Side-chain preferences of a minibinder against a bacterial DUF433 protein

The target was a bacterial DUF433 domain-containing protein, possibly just one domain of it. Its site was a mostly helical surface, rich in leucine and alanine, with polar side chains and short stretches of loop alongside.

Target sequence: MENINLKTLIERITLNADVCHGKPTIRNMRYPVDMILDLLASGMSFDEIKEDYPSIEDADILACLAFASRLTQVKTIQRLVV

The 80-residue starting binder: SEEDEEDEEELRREFRKQLVEVREIREEYRRKGKLPPGSLAAVIFKAFLYVARLYADKGNYKKALNLLAVAREQFAKMVS

A model of the two together, with the target as the first chain:
Amino acid sequence: MENINLKTLIERITLNADVCHGKPTIRNMRYPVDMILDLLASGMSFDEIKEDYPSIEDADILACLAFASRLTQVKTIQRLVV
Amino acid sequence: SEEDEEDEEELRREFRKQLVEVREIREEYRRKGKLPPGSLAAVIFKAFLYVARLYADKGNYKKALNLLAVAREQFAKMVS
């Protein structure tokens, strides 16, 4: 986890109309970002999530969090520019 | 019911208390130079707080508190 690059982290989140009805997902898999956030909100640790979903990595979970944070920044900037 | 409203008010007070505590932890690490702007830890800390507040805004303080607990655990790993 120490060598995770923030620049490449966000690239793990995909927007594809044919996957999960166009919701943001992890690497075009059928794991929406909001599902991951809700698992964390249920109190699951990173290790517990990976145990239940072996294809998910720490960087994927971090990417979901970073994506959610960036989405808020974009909306805020757009309001200020208008 | 009144009992449910009192329980939710207690959870709301606990969330506000823990949110203050988490923000104080962030400021401590900033003073120590362990949380530079734009670092992975800084972004993730902000993201955890953002998502916890989303659940709190919907009235789900139990899930919001769960996120703060996970954030403390993960953050300790990232800055240790």
């Amino acid at each position: 986890m120490e060598n995770i690059n923030l620049k490449t982290l966000i690239e793990r989140i995909t927007l594809n109309a044919d996957v999960c009805h166009g919701k943001p997902t992890i690497r075009n898999m059928r794991y929406p970002v909001d599902m991951i956030l809700d698992l964390l909100a249920s109190g699951m640790s990173f290790d517990e999530i990976k145990e239940d979903y072996p294809s998910i990595e720490d960087a994927d979970i971090l990417a979901c969090l970073a994506f959610a944070s960036r989405l808020t920044q974009v909306k805020t900037i757009q309001r200020l520019v208008v | 019911s009144e009992e449910d409203e009192e329980d939710e008010e207690e959870l709301r007070r606990e969330f506000r208390k823990q949110l203050v505590e988490v923000r104080e932890i962030r400021e401590e690490y900033r003073r120590k130079g362990k949380l530079p702007p734009g670092s992975l830890a800084a972004v993730i800390f902000k993201a955890f707080l953002y998502v916890a507040r989303l659940y709190a805004d919907k009235g789900n303080y139990k899930k919001a508190l769960n996120l703060l607990a996970v954030a403390r655990e993960q953050f300790a790993k990232m800055v240790s």

At the start, the binder's second helix laid L40, V43, I44, A47 and F48 against target I4, L6, F46, L62, L65, A66 and S69. Its third helix covered target L40 through G43 using K63, N66, L67 and V70.

All structures and outcomes here were computed, not measured. Each variant was built on, and compared with, the best design up to that point, called the reference. Substitutions are always in the binder, and target residues are labelled as such.

The F48H, N66D, L67M variant showed much poorer predicted binding and could not be placed reliably on the target. F48 had rested on target F46 and L65, L67 on target L40 and A41, and N66 had hydrogen-bonded to the backbone of target A41. Histidine is more polar than phenylalanine and aspartate lacks asparagine's donor group, so either could have contributed.

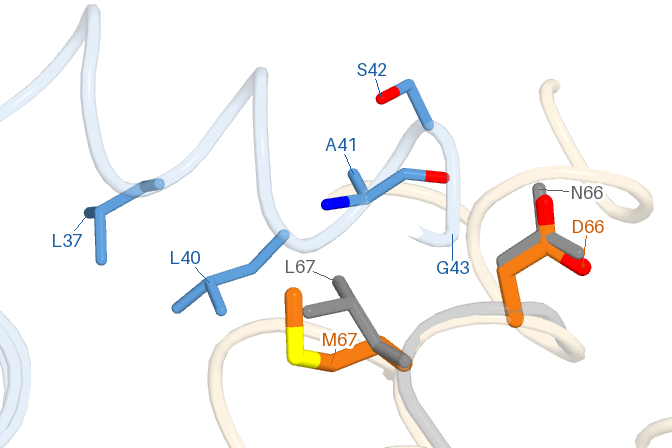
N66D and L67M overlaid on the reference pose near target L40, A41 and S42, with old side chains gray, new ones orange and target residues blue. Each close-up shows one of several predicted models, with close polar atoms joined by dashes; the discussion ignores those that don't recur across predictions.

In terms of predicted binding, V43L, F48N and Y55I made the binder far inferior to the reference. No dependable complex emerged. The substitutions enlarged the side chain facing target L6 and A66, took the ring away from target F46 and L65, and removed the hydroxyl bonded to target D38.

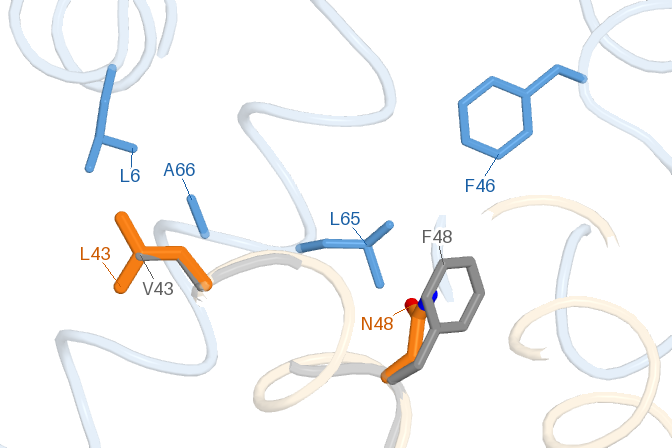
V43L and F48N overlaid on the reference pose beside target L6, F46, L65 and A66.

With I44T and Y55F swapped in, the binder was predicted to bind much like the reference. Threonine kept target L62 but let go of target L65 and A66, while phenylalanine stayed on target A41 without the hydrogen bond to target D38. Those contacts seemed dispensable, although gains elsewhere, including a salt bridge from K77 to target D47, may have compensated. Neither substitution was kept.

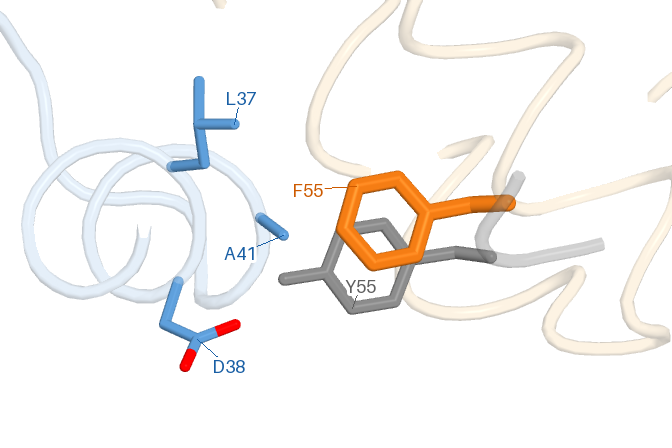
Y55F with target L37, D38 and A41.

Modelled binding by the F48V, E73K variant trailed that of the reference. Valine still met target L65 but no longer reached target F46. E73 had only grazed target S45, and lysine found no lasting partner, so losing the aromatic ring was the likelier cause.

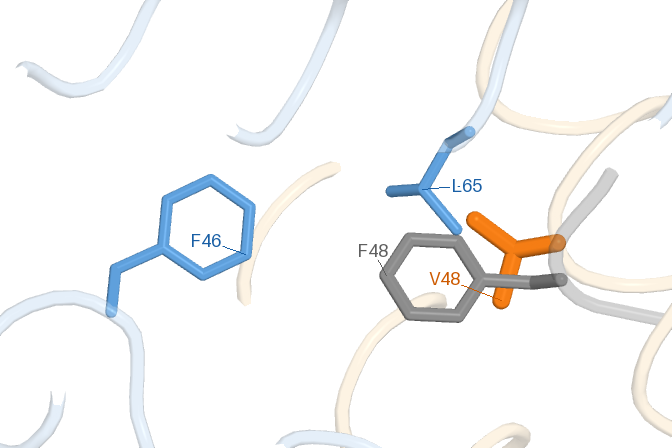
F48V with target F46 and L65.

L40W, V43W and L67R appeared to impair predicted binding severely, leaving no trustworthy pose. L40 had touched target I4, and V43 target L6 and A66, where tryptophans may have been too bulky. Arginine also brought a charge to the nonpolar contact with target L40 and A41.

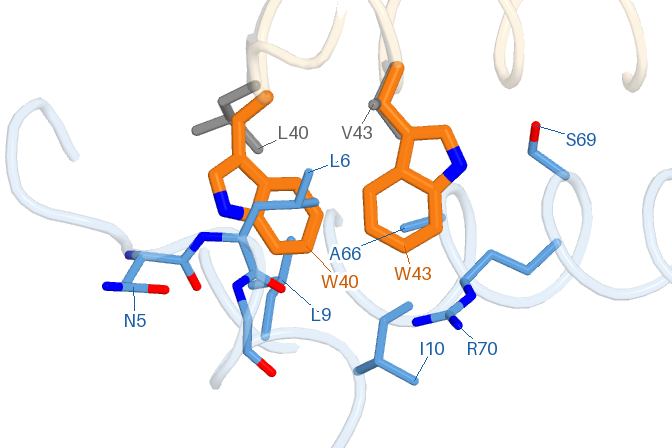
V43W and L40W overlaid on the reference pose near target L6, I10 and A66.

The F45L, V79M variant showed better predicted binding and became the reference. Neither position 45 in the second helix nor 79 in the third held a steady target contact before or after, and V43 lost its contact with target A66. The contacts did not explain the gain.

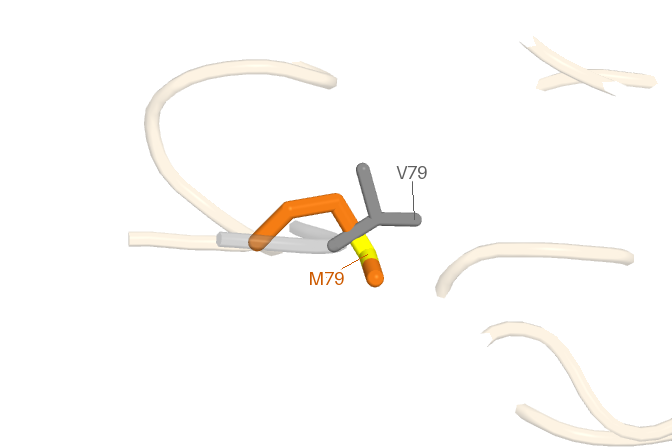
V79M, with no target residue near enough to draw.

For binding the target, P36E and A47L were predicted to make the binder inferior to the reference. Loop position 36 had no stable contact either way. Leucine at 47 added target A66 to alanine's contact with target L65, but the binder shifted, separating I44 from target L65 and breaking the salt bridge between K63 and target D38. That rearrangement may have outweighed the extra packing.

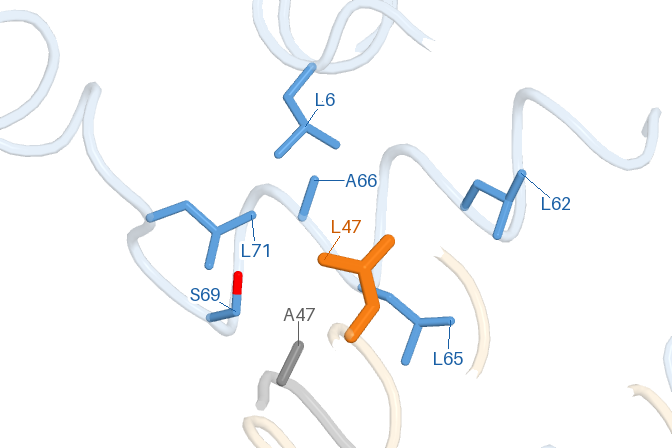
A47L among target L6, L62, L65 and A66.

After E3F and I44T went in, predicted binding ended up about level with the reference, which stayed in place. Position 3, in the first helix, never engaged the target. Threonine again held target L62 and gave up target L65, suggesting that position 44 did not need all of isoleucine's bulk. The K63 salt bridge to target D38 also disappeared at no evident cost.

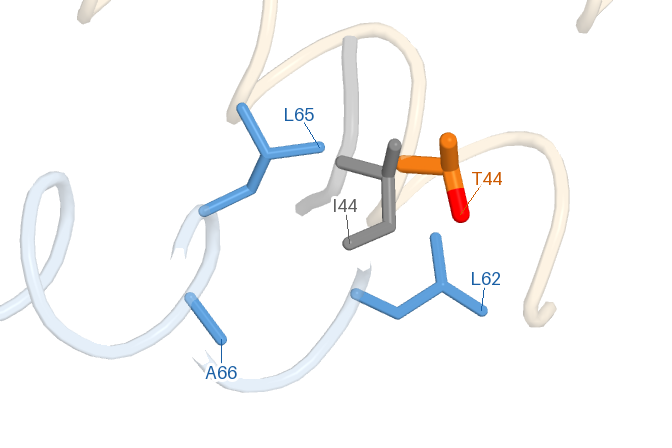
I44T with target L62, L65 and A66.

Computed binding by the K46R, L67F variant fell far behind that of the reference. Arginine merely brushed target S69 and Q73, where lysine had had no steady partner. Phenylalanine kept target L40 and A41 and added target L37 and L65. Touching more residues did not mean fitting better, and the ring may have crowded a space suited to leucine.

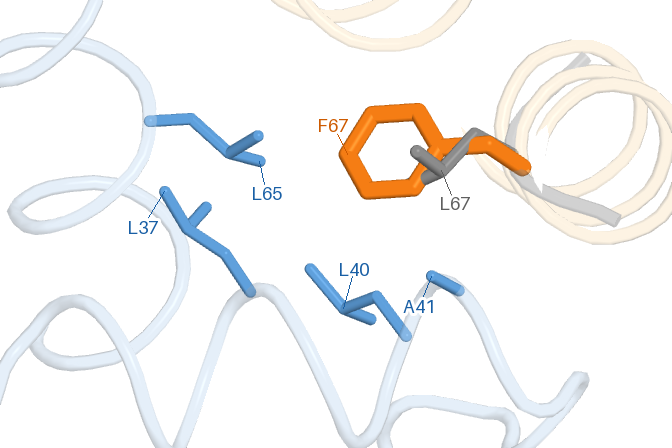
L67F with target L37, L40, A41 and L65.

A47D and K77R appeared to weaken modelled binding greatly, and the binder's placement became uncertain. A47 had sat against target L65, where a carboxylate would probably be costly to bury. K77R preserved the charge at a glancing contact with target D47 and looked the milder change.

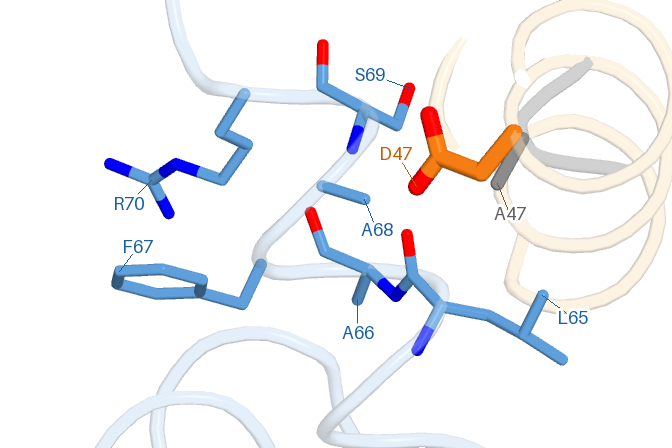
A47D overlaid on the reference pose near target L65, A66 and S69.

The L40F, F48R, Y55W variant showed far poorer predicted binding, with no reliable complex. Arginine put a charge where F48 had met target F46 and L65. The larger rings at 40, previously on target I4, and at 55, previously on target D38, A41 and V81, may have added to the trouble.

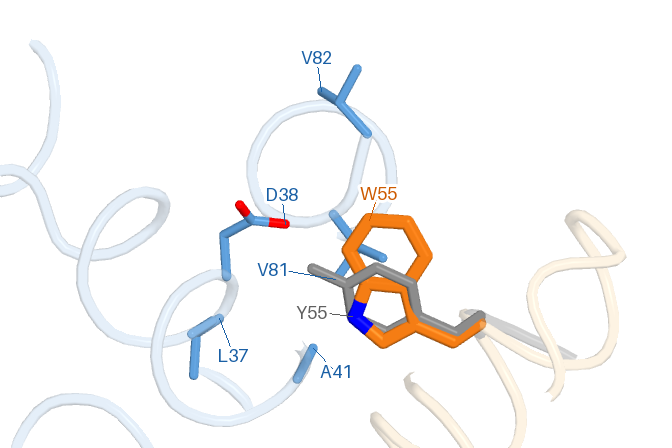
Y55W overlaid on the reference pose near target D38, A41 and V81.

In expected binding, V51F and N66V left the binder far below the reference and without a settled pose. V51 had only skimmed target A68, but that did not guarantee room for a ring. N66 had hydrogen-bonded to the backbone of target A41 and S42, which a valine side chain cannot do.

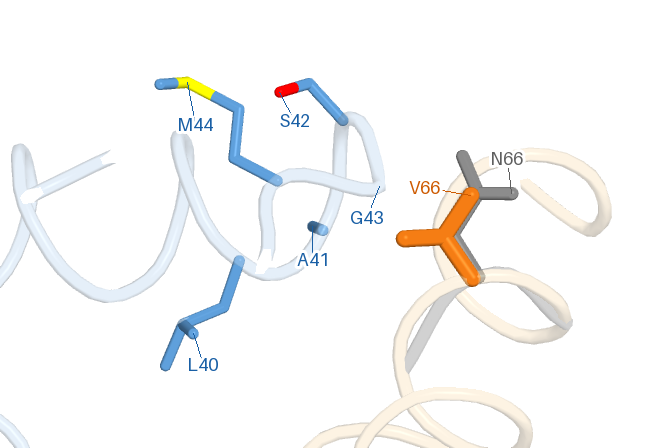
N66V overlaid on the reference pose beside target A41, S42 and G43.

Swapping in F48A and E73P gave a much weaker predicted binder whose position could not be pinned down. Alanine removed the ring lying against target F46 and L65. E73 had hardly engaged target S45, but proline could have distorted the third helix.

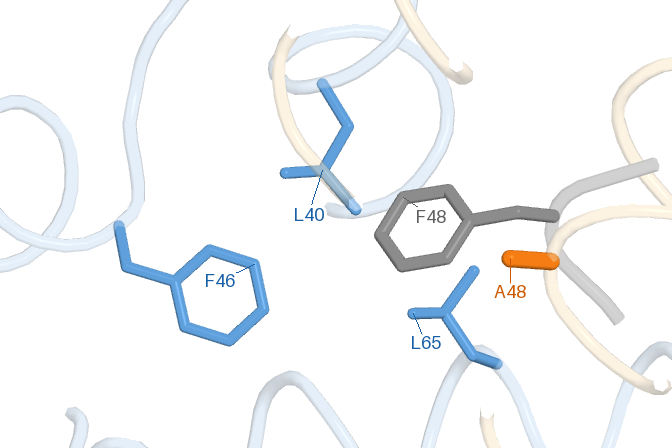
F48A with target L40, F46 and L65.

Predicted binding by the F48Q, Y50I variant lagged far behind that of the reference, and no credible arrangement was found. Glutamine offered a polar amide to the hydrophobic target F46 and L65, while isoleucine shortened a side chain that had reached target I77. Their effects could not be separated.

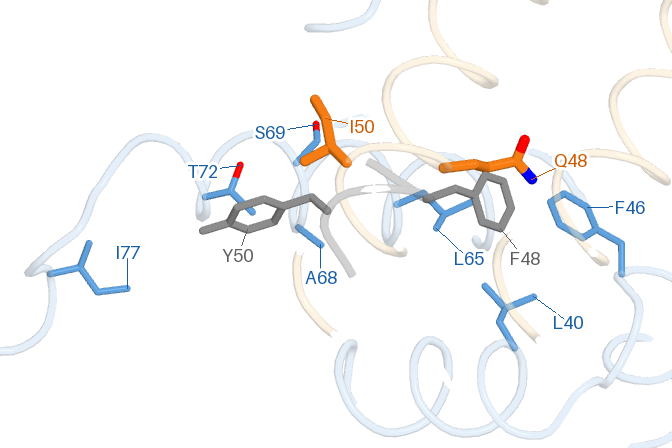
Y50I and F48Q with target F46, L65, S69 and I77.

P36E, L40K and I44T appeared to improve predicted binding, and all were carried forward. The binder shifted, bringing E36 lightly against target M1 and N3. K40 retained the contact with target I4, and backbone-to-backbone hydrogen bonds formed between K40 and target E2 and between G38 and target I4. T44 kept target L62 but not target L65, F48 gained target L40, and V43 left target L6. Pairing with the target's N-terminal segment plausibly helped, though no single substitution could be credited.

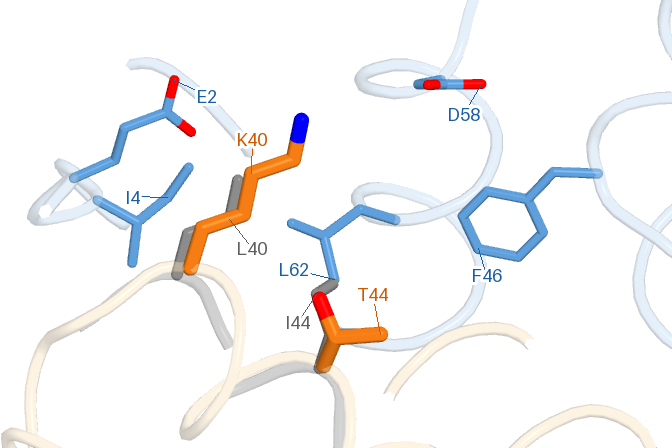
L40K and I44T near target E2, I4, D58 and L62, with the previous binder overlaid on the new pose.

The K46L, A47Y variant showed much poorer computed binding and no dependable docking. K46 had lain against target L71, and A47 against target L65. Tyrosine may have been too large to fit between the helices, and leucine removed a charge from the neighboring position.

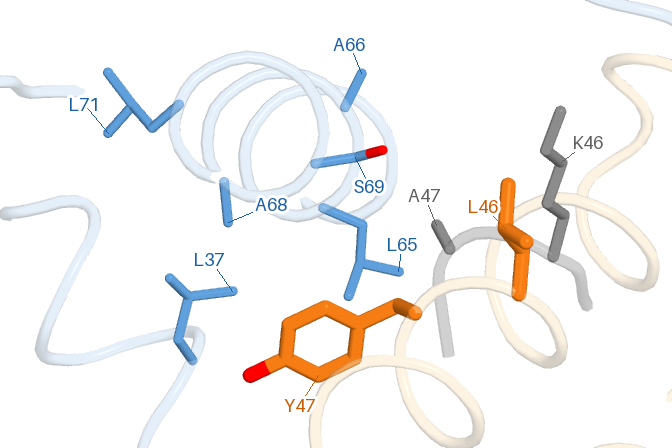
A47Y and K46L with target L65, A66, S69 and L71.

In terms of modelled binding, K46Q and V51Y made the binder far inferior to the reference, with its pose unresolved. The old side chains had contacted target L71 and L65, respectively. As with V51F, an aromatic ring at 51 may have overfilled the space, although neither ring was tested alone.

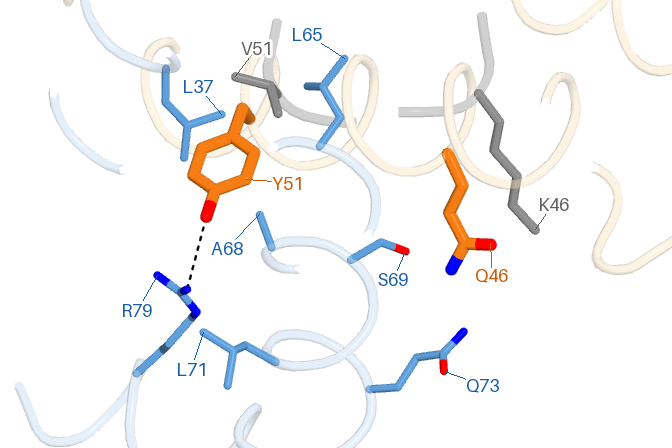
V51Y and K46Q with target L37, L65, A68 and L71.

With A47L and Y50D swapped in, the design ended up a stronger predicted binder and became the reference. Leucine extended alanine's contact with target L65 to target L6 and A66. Aspartate stayed against target S69, as tyrosine had, and added a hydrogen bond to it. Meanwhile K46 left target L71, and Y55 lost its bond to target D38. A47L had earlier been part of a losing variant, so its value probably depended on Y50D or on the intervening change of pose.

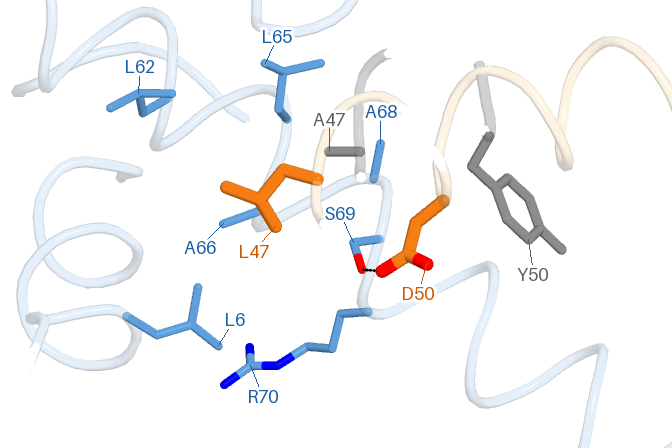
A47L and Y50D with target L6, L65, A66 and S69.

Predicted binding by the L47S, L67Q, E73L variant fell far short of that of the reference, and no convincing complex formed. Polar side chains replaced the leucines that had covered target L6, L65 and A66 and target L40 and A41. That probably mattered more than altering the faint contact between E73 and target S45.

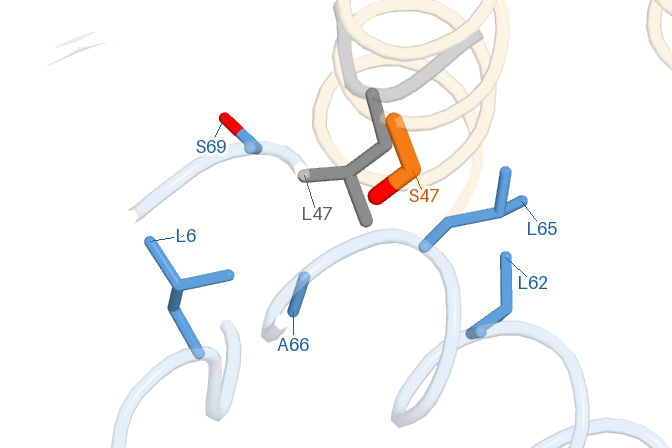
L47S overlaid on the reference pose near target L6, L65 and A66.

The best design overall carried P36E, L40K, I44T, F45L, A47L, Y50D and V79M. It was predicted to bind far better than the start, with a confidently modelled interface.

Its sequence: SEEDEEDEEELRREFRKQLVEVREIREEYRRKGKLEPGSKAAVTLKLFLDVARLYADKGNYKKALNLLAVAREQFAKMMS

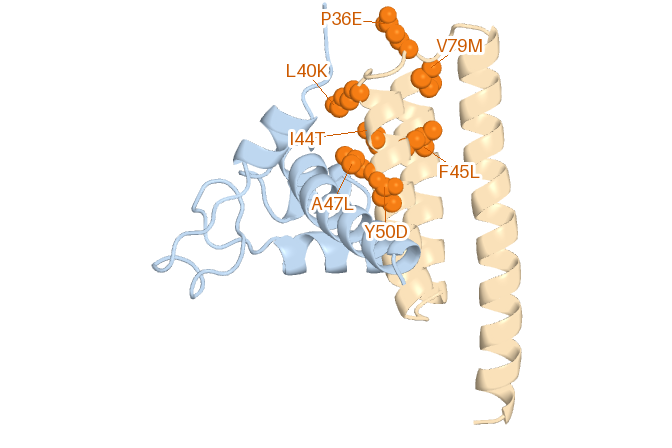
The whole final complex, with the target pale blue, the binder pale orange and side chains that differ from the start as orange spheres.

Taken together, the predictions favored a hydrophobic center: phenylalanine at 48 against target L40, F46 and L65, leucine at 67 against target L40 and A41, and a compact valine at 51. Every variant that replaced one of these fared worse, though always with other substitutions present. Position 47 suited alanine or, in the final setting, leucine reaching target L6, L65 and A66.

Around that center, the favored design used polar side chains, with N66 bonding to the backbone of target A41, Q74 to the backbone of target F46, and D50 to target S69. In the final model, K40 and K77 formed salt bridges with target D58 and D47. Threonine sufficed at 44, and bonds to target D38 appeared optional. The predictions argued against polar or charged residues at 47, 48 and 67, smaller ones at 48, aromatic rings at 47, 51 and 67, and giving up the amide at 66.